Redesigning a small helical binder against a Nocardia deazaflavin-dependent oxidoreductase

The target was a nitroreductase family deazaflavin-dependent oxidoreductase from Nocardia, possibly one domain of a longer protein. As the name says, enzymes of this family work with a deazaflavin cofactor.

Target sequence: MSTGYETPGFGASAVLMALRLPTGLGRTVGELRYTARNSGRHIAFPVMFVKAGDRVIIRVGKSATKVWWRNFRSPHPASIRVGGHWLSGPARTVWPGTVEFEEAHALYERAHPRFPVFPEDPYVVIDAEPGSA

The binder was a minibinder of 84 residues, built mainly from helices.

Starting design, the first parent sequence: QPLTQEEKMARQRRLERELRRRVRELRRRLGGRVSPSIIILRALLELLAALPDPDDRFLVLDYFVVYRIDDGDDDDAAAAAAAR

Predicted complex (target, then binder):
């Protein structure tokens, strides 16, 4: 049961448990893991993602009310379980007003035309390293 | 038949309300006997099984994953505030 990682919140825990079931959720939701910069705690929770080559692009919703993504304002190690595989590499924030942000937005619009998109919310991108699976 | 942003938001809010309704019902029956995470998991699985359009399951997840990680910031919220 214990993975050495903490999952903040009952809703997040429920989604992580659901990912272990044959529900199809794993096509768009992955388990993000990282060591928090200030506390050193090992954190795990679900995130939405889109893969583009070796990049895993994570949407940050309601970014102004959340602090987890601030760990990645500069590059910081992270892992994500996607499609049954772990990918690891430096994760970094992609800010509104950059070319990479517009690319991430377009990828999300193409992949998920039904999702509302908020232009003020940044993305977190993991640059998956070769052999990290 | 592209949906407007307002239509996408309305669909997501409707699914959010339905999930909250299912959580409240299960909490009334099982609260105190089953952990909150299991109550939410059961409500989520019941909703996903009941959705008429399977693509809407991702809107439900967008609610939980993107907008509603409720009981937890990681510890860095308190530590980051102190470091400022």
């Amino acid at each position: 049961m214990s993975t050495g990682y903490e999952t903040p919140g009952f809703g997040a825990s429920a989604v992580l448990m659901a990912l272990r079931l044959p529900t199809g959720l794993g096509r768009t939701v992955g388990e993000l893991r990282y060591t928090a910069r200030n506390s050193g705690r090992h954190i795990a929770f679900p995130v939405m993602f889109v893969k583009a080559g070796d990049r895993v692009i994570i949407r940050v919703g309601k970014s102004a009310t959340k602090v987890w993504w601030r760990n990645f304002r500069s590059p910081h190690p992270a892992s994500i379980r996607v499609g049954g595989h772990w990918l690891s590499g430096p994760a970094r924030t992609v800010w509104p007003g950059t070319v990479e942000f517009e690319e991430a937005h377009a990828l999300y619009e193409r992949a998920h035309p039904r999702f509302p998109v908020f232009p003020e919310d940044p993305y977190v991108v993991i640059d998956a390293e070769p052999g990290s699976a | 038949q592209p949906l407007t942003q307002e239509e996408k938001m309305a669909r997501q809010r409707r699914l959010e309300r339905e999930l909250r309704r299912r959580v409240r019902e299960l909490r009334r029956r099982l609260g105190g006997r089953v952990s909150p995470s299991i109550i939410i998991l059961r409500a989520l699985l019941e909703l996903l099984a009941a959705l008429p359009d399977p693509d809407d399951r991702f809107l439900v997840l967008d609610y939980f994953v993107v907008y509603r990680i409720d009981d937890g910031d990681d510890d860095d919220a308190a530590a980051a505030a102190a470091a400022r």

Nothing described here was made or tested in a laboratory; the structures and the effects on binding are all computed.

The target site had a greasy middle and a charged rim. Val15, Leu25, Val29, Pro46, Val47 and Met48 offered nonpolar surface, and Phe115, Pro116, Val117 and Phe118 extended it along a loop. Around them stood the basic residues Arg41, Arg59, Lys62, Lys66 and Arg114, with Glu109 as an acidic exception. The binder laid its helix 3 across the middle, with helix 1 along the Phe115 loop and helix 2 near Phe10 and Ala14.

The first mutant carried Val66→Glu, on binder helix 3. It was predicted to diminish binding, so the parent sequence stayed. Val66 had packed against target Gly61, while its backbone hydrogen-bonded to target Lys66. Glu66 kept that backbone bond, and its side chain added a hydrogen bond to the backbone of Gly61 and a salt bridge with Lys66. These local contacts do not explain the loss. The modelled pose shifted, however, and binder residues Gln5, Ile38 and Ile40 each lost some packing, which may have cost more than Glu66 gained.

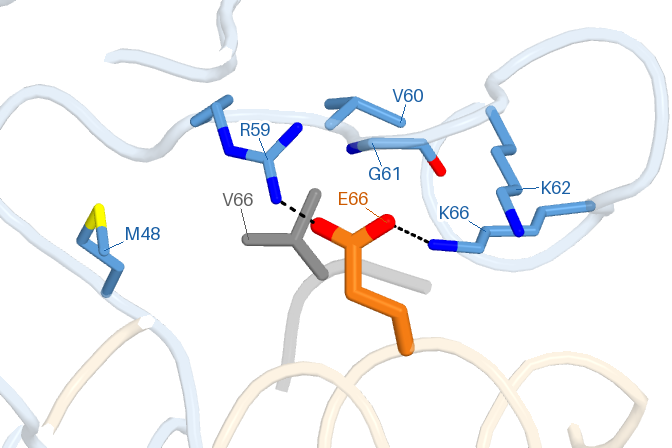
Val66→Glu, with the old side chain in gray, the new one in orange and target residues, including Met48, Arg59, Gly61 and Lys66, in blue. Each close-up shows one of several predicted models, with close polar atoms joined by dashes; only those that persist from model to model count as bonds in the text.

Next came Ile38→Gln, on binder helix 2. This mutant was more likely to bind, by the model, and became the new parent sequence. Ile38 had rested on target Met17, whereas Gln38 had no lasting contact with the target. The pose moved, and binder Phe58 picked up packing on target Met48 and Tyr108. A reasonable inference is that this spot lay at the margin of the interface, where a polar side chain was at least as comfortable as a greasy one.

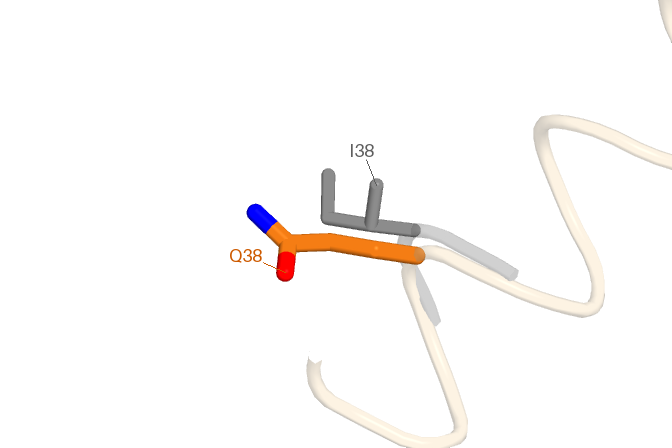
Ile38→Gln, with the old binder laid onto the new pose; no target residue is close enough to be drawn.

Two mutations were then made together: Asp56→Lys on helix 3 and Ala83→Thr on helix 4. The mutant was a poorer predicted binder, and the parent sequence was kept. Asp56 had formed a salt bridge with target Arg114; Lys56 held no steady contact. Neither Ala83 nor Thr83 touched the target consistently. Binder Asp53 also lost its salt bridge with Arg114. The likely problem was a positive charge placed near a positive target residue, though the pair was not tested separately.

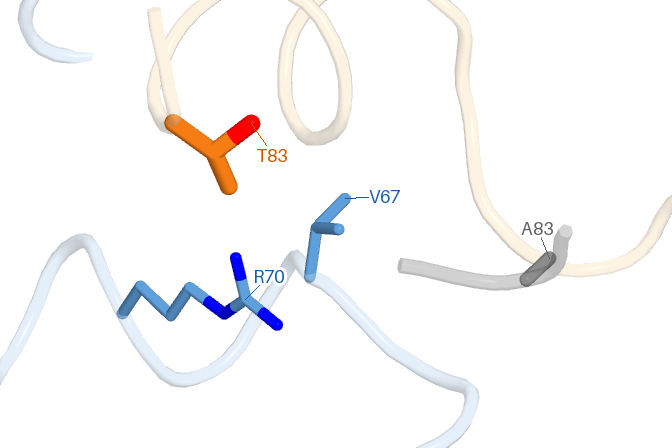
Ala83→Thr, with the old binder laid onto the new pose and target residues Val67 and Arg70 drawn.

The following mutant combined Leu59→Glu and Asp62→Val, both on helix 3. Predicted affinity was much lower, and the parent sequence stood. Leu59 had packed on target Arg114 and Phe115, but Glu59 kept only Phe115. Asp62 had paired with target Arg59 in a salt bridge; Val62 gave that up for packing on Val29, Met48 and Phe115. The charges now seemed misplaced, with an acid against a greasy ring and none facing Arg59. Which mutation did more harm cannot be said.

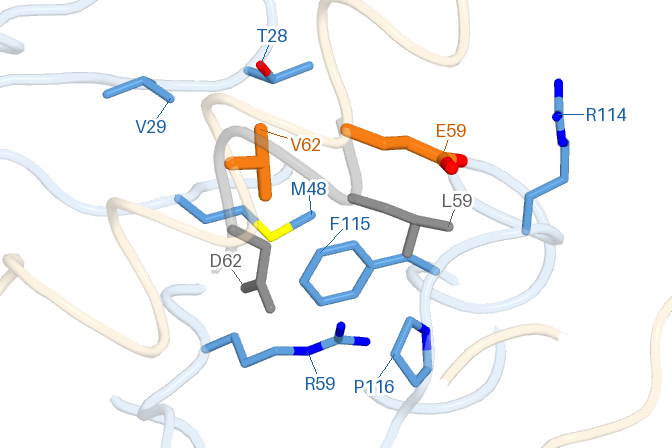
Leu59→Glu and Asp62→Val, with target residues including Val29, Met48, Arg59, Arg114 and Phe115 drawn.

A triple mutant followed: Arg11→Glu on helix 1, with Asp55→Asn and Leu59→Gln on helix 3. By the model it was less likely to bind, so nothing was carried forward. Arg11 had sat close to target Arg114, like charge beside like, and Glu11 turned this into a salt bridge. Asn55 lost the packing that Asp55 had made on Arg114, while Gln59 still covered Arg114 and Phe115. Binder Asp53, meanwhile, lost its own salt bridge with Arg114. The new charge pair may simply have replaced an old one.

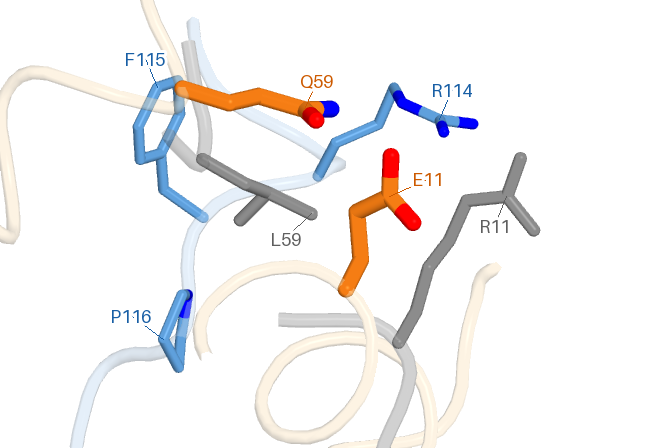
Arg11→Glu and Leu59→Gln, with target residues Arg114, Phe115 and Pro116 drawn.

Then came Asp53→Gly, in the loop before helix 3, together with Val65→Ala, on that helix. This mutant was predicted to diminish binding severely, and the parent sequence remained. Asp53 had formed a salt bridge with target Arg114, and Val65 had packed on target Val29, Val47 and Met48. The model gave no trustworthy placement for the mutant, so its new contacts cannot be read. Glycine offers no charge and alanine less greasy surface, which probably weakened the hold, but the two effects cannot be separated.

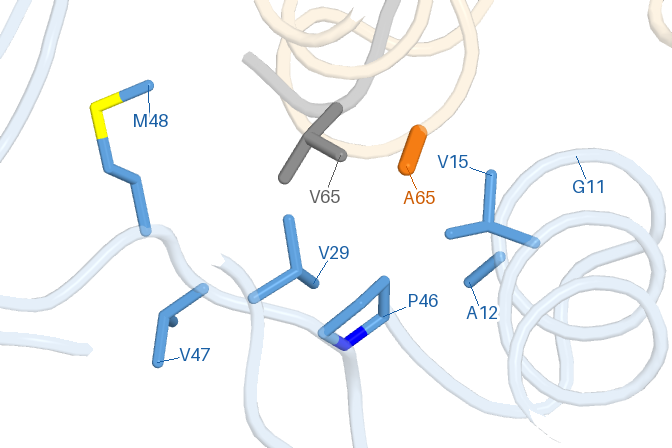
Val65→Ala, with target residues including Val15, Val29, Pro46, Val47 and Met48 drawn.

Leu41→Asp, on helix 2, was tested alone. It was a far poorer predicted binder, and the parent sequence was unchanged. In that parent Leu41 had no steady contact with the target, and the mutant again lacked a reliable pose, so the contacts do not explain the size of the drop. One inference is that a negative charge was poorly tolerated in a largely greasy neighbourhood.

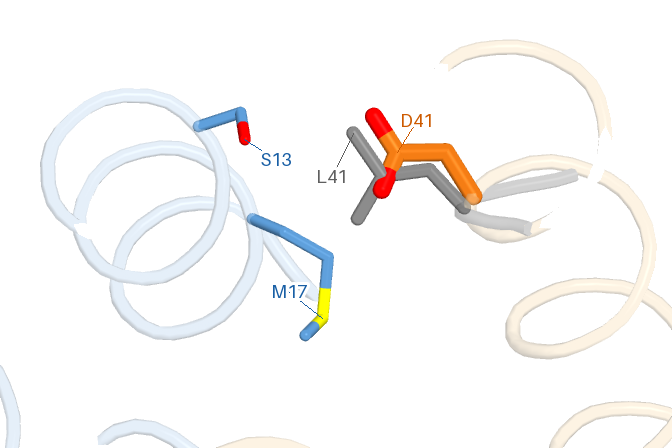
Leu41→Asp, with the variant laid onto the earlier design's pose and target residues Ser13 and Met17 drawn.

The next mutant joined Val66→Glu and Arg68→Leu, both on helix 3, with Asp76→Asn on helix 4. It was predicted to boost binding, and all three mutations entered the parent sequence. Glu66 packed on target Met48, Arg59 and Gly61, formed a salt bridge with Lys66, and hydrogen-bonded through its side chain to the backbone of Gly61. The backbone bond to Lys66 survived. Positions 68 and 76 had no steady contact before or after. An acid plausibly suits this basic edge, yet Val66→Glu alone had fared worse in the starting design, so the gain belongs to the combination in its new background.

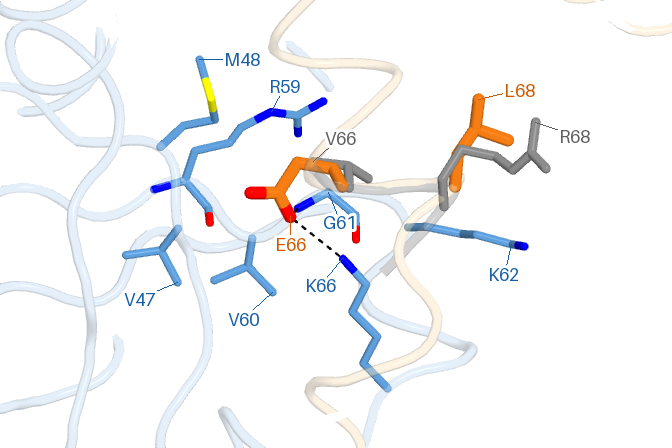
Val66→Glu and Arg68→Leu, with target residues including Met48, Arg59, Gly61, Lys62 and Lys66 drawn.

Gln5→Asn, on helix 1, was paired with Ile69→Glu, in the loop after helix 3. Predicted affinity was far lower, and neither mutation was kept. Asn5 held its side chain's hydrogen bond to the backbone of target Val117 and its packing on Pro116, but no longer packed on Val117. Ile69 had nestled against target Ala12, Val15 and Pro46. Glu69 turned instead to Phe45, Lys66 and Trp68, with a salt bridge to Lys66. That charge pair probably did not repay the lost greasy contact.

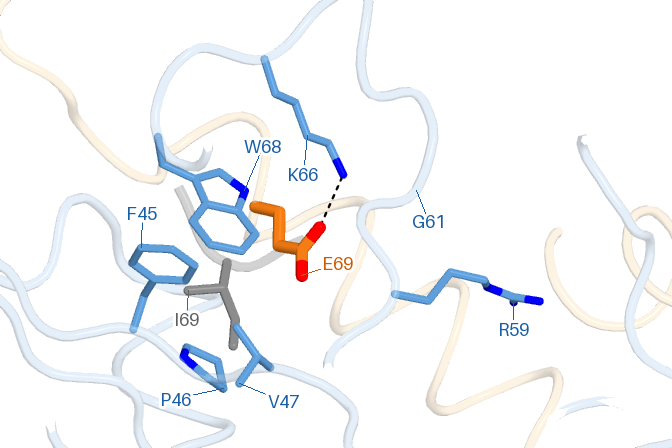
Ile69→Glu, with the old binder laid onto the new pose and target residues including Phe45, Pro46, Lys66 and Trp68 drawn.

The mutant after that carried Gln5→Glu and Phe58→Leu, on helices 1 and 3. It was less likely to bind, by the model, and the parent sequence held. Glu5 kept the hydrogen bond to the backbone of target Val117 but lost its packing and stood near Glu109, a like charge. Phe58 had spread over Thr28, Met48, Tyr108, His112 and Phe115; Leu58 reached only Thr28 and Phe115. The smaller side chain, without a ring, may have left part of the surface uncovered, though position 5 may share the blame.

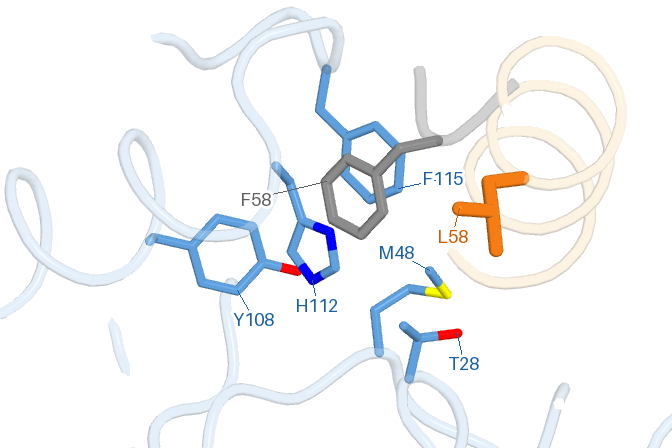
Phe58→Leu, with target residues Thr28, Met48, Tyr108, His112 and Phe115 drawn.

Ile69→Glu was then made by itself. It was predicted to diminish binding, so Ile69 stayed in the parent sequence. Glu69 again exchanged Ala12, Val15 and Pro46 for Phe45, Trp68 and a salt bridge with target Lys66. At the same time, binder Glu66 lost its own salt bridge with Lys66. The two acids appear to have competed for one positive partner, leaving the greasy pocket poorly filled.

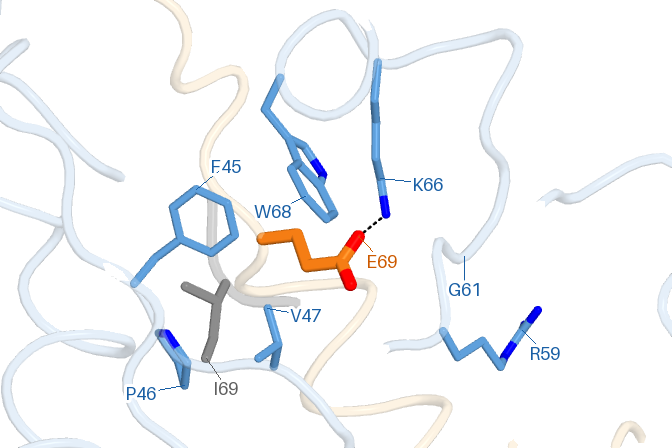
Ile69→Glu as a single mutation, with the old binder laid onto the new pose and target residues including Phe45, Pro46, Lys66 and Trp68 drawn.

Asp62→Tyr and Glu66→Tyr came together on helix 3. This mutant was a much poorer predicted binder, and the parent sequence was retained. Tyr62 packed widely, on target Met48, Arg59, Gly61, Phe115 and Phe118. Tyr66 hydrogen-bonded through its side chain to the backbone of Met48 and Arg59. What disappeared were the salt bridges from Asp62 to Arg59 and from Glu66 to Lys66. Losing both negative charges beside a basic rim probably outweighed the added aromatic surface.

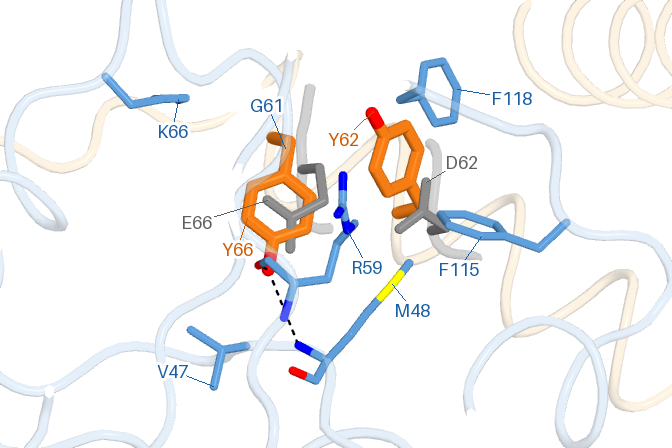
Asp62→Tyr and Glu66→Tyr, with target residues including Met48, Arg59, Gly61, Lys66, Phe115 and Phe118 drawn.

On helix 1, Gln5→Asn was combined with Met9→Val. Predicted affinity was higher, and both mutations joined the parent sequence. Asn5 preserved everything Gln5 had done: packing on target Pro116 and Val117, and a side-chain hydrogen bond to the backbone of Val117. Val9 kept Pro116 but let go of Phe118. Local contacts therefore do not explain the gain. Elsewhere, binder Asp74 gained a salt bridge with target Arg41, which may have contributed.

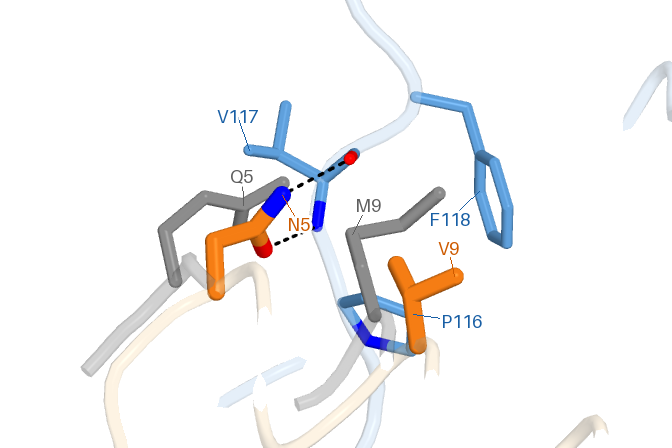
Gln5→Asn and Met9→Val, with target residues Pro116, Val117 and Phe118 drawn.

Another triple mutant held Asp56→Met and Phe58→Met on helix 3 and Asn76→Thr on helix 4. It was far less likely to bind, by the model, and was set aside. Asp56 had only grazed target Arg114, and Met56 had no steady contact. Asn76 had packed on target Val67; Thr76 did not. Met58 merely brushed Leu25 and Thr28, where Phe58 had covered Met48, Tyr108, His112 and Phe115 as well as Thr28. Losing the aromatic ring is the likeliest cause, but three changes were made at once.

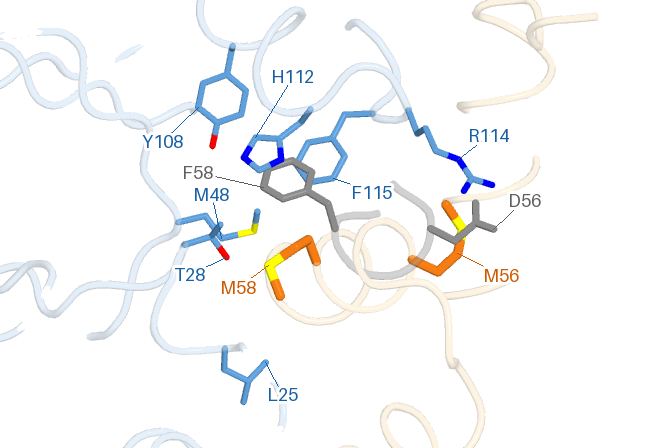
Asp56→Met and Phe58→Met, with target residues including Leu25, Thr28, Met48, Tyr108, His112 and Phe115 drawn.

Leu61→Thr, on helix 3, was joined with Ile69→Glu. The pair was predicted to diminish binding greatly, and the parent sequence stayed. Thr61 still packed on target Leu25, Val29 and Met48, as Leu61 had. Glu69 lost the packing of Ile69 on Gly11, Ala12, Val15 and Pro46, keeping only a side-chain hydrogen bond to the backbone of Ala12. A smaller, more polar residue at 61 and a charge at 69 both probably suited this greasy surface less well.

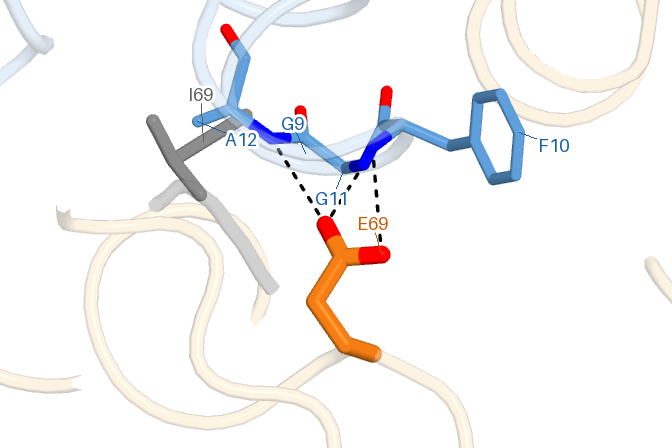
Ile69→Glu in the mutant that also carried Leu61→Thr, with the old binder laid onto the new pose and target residues Gly9, Phe10, Gly11 and Ala12 drawn.

Leu41→Met, on helix 2, was a single mutation. It left predicted binding essentially unchanged, and the parent sequence was kept. Leu41 had grazed target Ala14, while Met41 packed on Val15. Binder Asp75 lost a hydrogen bond to target Ser39 and its packing on Ala36. Both side chains at 41 are greasy and similar in size, which fits the level result.

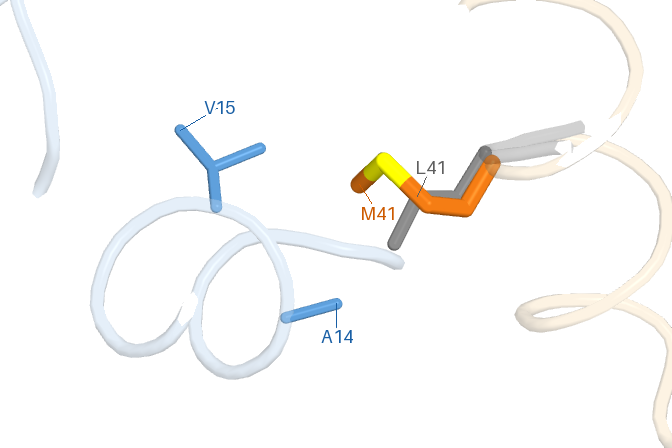
Leu41→Met, with target residues Ala14 and Val15 drawn.

Lys8→Arg, on helix 1, was combined with Ile69→Glu. The mutant was a far poorer predicted binder, so neither mutation was adopted. Arg8 kept the salt bridge with target Glu109, the packing on Arg114 and Pro116, and the hydrogen bond to the backbone of Pro113, adding one to that of Phe115. Glu69 once more left the greasy pocket for a salt bridge with Lys66, and binder Glu66 shifted its own to Lys62. The burden probably lay mostly at 69, where glutamate alone had already done worse.

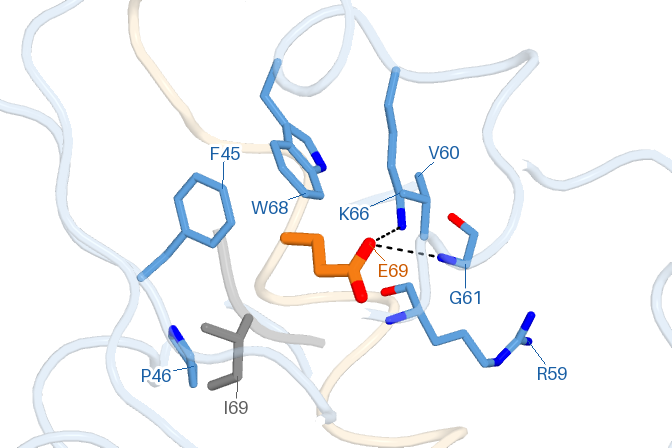
Ile69→Glu in the mutant that also carried Lys8→Arg, with the old binder laid onto the new pose and target residues including Phe45, Pro46, Lys66 and Trp68 drawn.

The overall best was thus the parent sequence formed by Gln5→Asn and Met9→Val, which also held Ile38→Gln, Val66→Glu, Arg68→Leu and Asp76→Asn. It was a far better predicted binder than the starting design.

Final design: QPLTNEEKVARQRRLERELRRRVRELRRRLGGRVSPSQIILRALLELLAALPDPDDRFLVLDYFVEYLIDDGDDDNAAAAAAAR

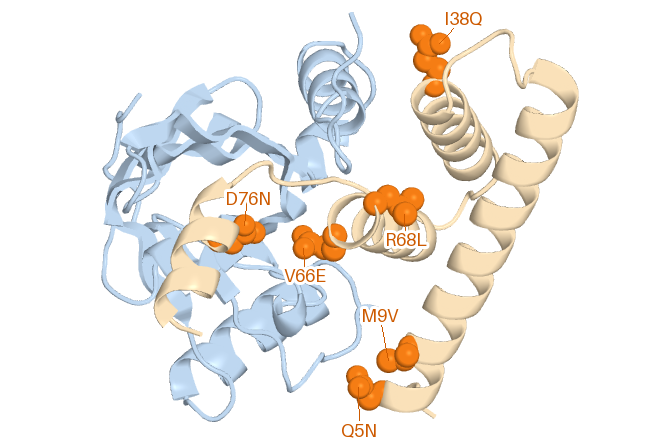
The whole final complex, with the target in pale blue, the binder in pale orange and the side chains that differ from the start as orange spheres.

What, then, did this target want from a binder? The predictions favor a helix 3 that is greasy in the middle and acidic where it meets the basic rim. Position 69 gave the clearest lesson: keep isoleucine against Ala12, Val15 and Pro46, because glutamate did worse alone and in every combination. Position 58 favored phenylalanine over leucine or methionine, and 59, 61 and 65 favored leucine, leucine and valine, though these rest on mutants with several changes. Asp62 should face Arg59, since valine and tyrosine both came with large losses, again in company. Glutamate at 66 can pair with Lys66, but its value depended on the surrounding sequence.

On helix 1, Asn5 and Lys8 held the Pro113 to Val117 stretch and Glu109. Near Arg114, the predictions lean toward keeping Asp53 and avoiding lysine at 56, though neither was tested alone. On helix 2, position 41 accepted leucine or methionine but not aspartate, while 38 did better with glutamine than isoleucine. Above all, the predictions favor keeping charge out of the greasy pocket, even when it finds a salt bridge nearby.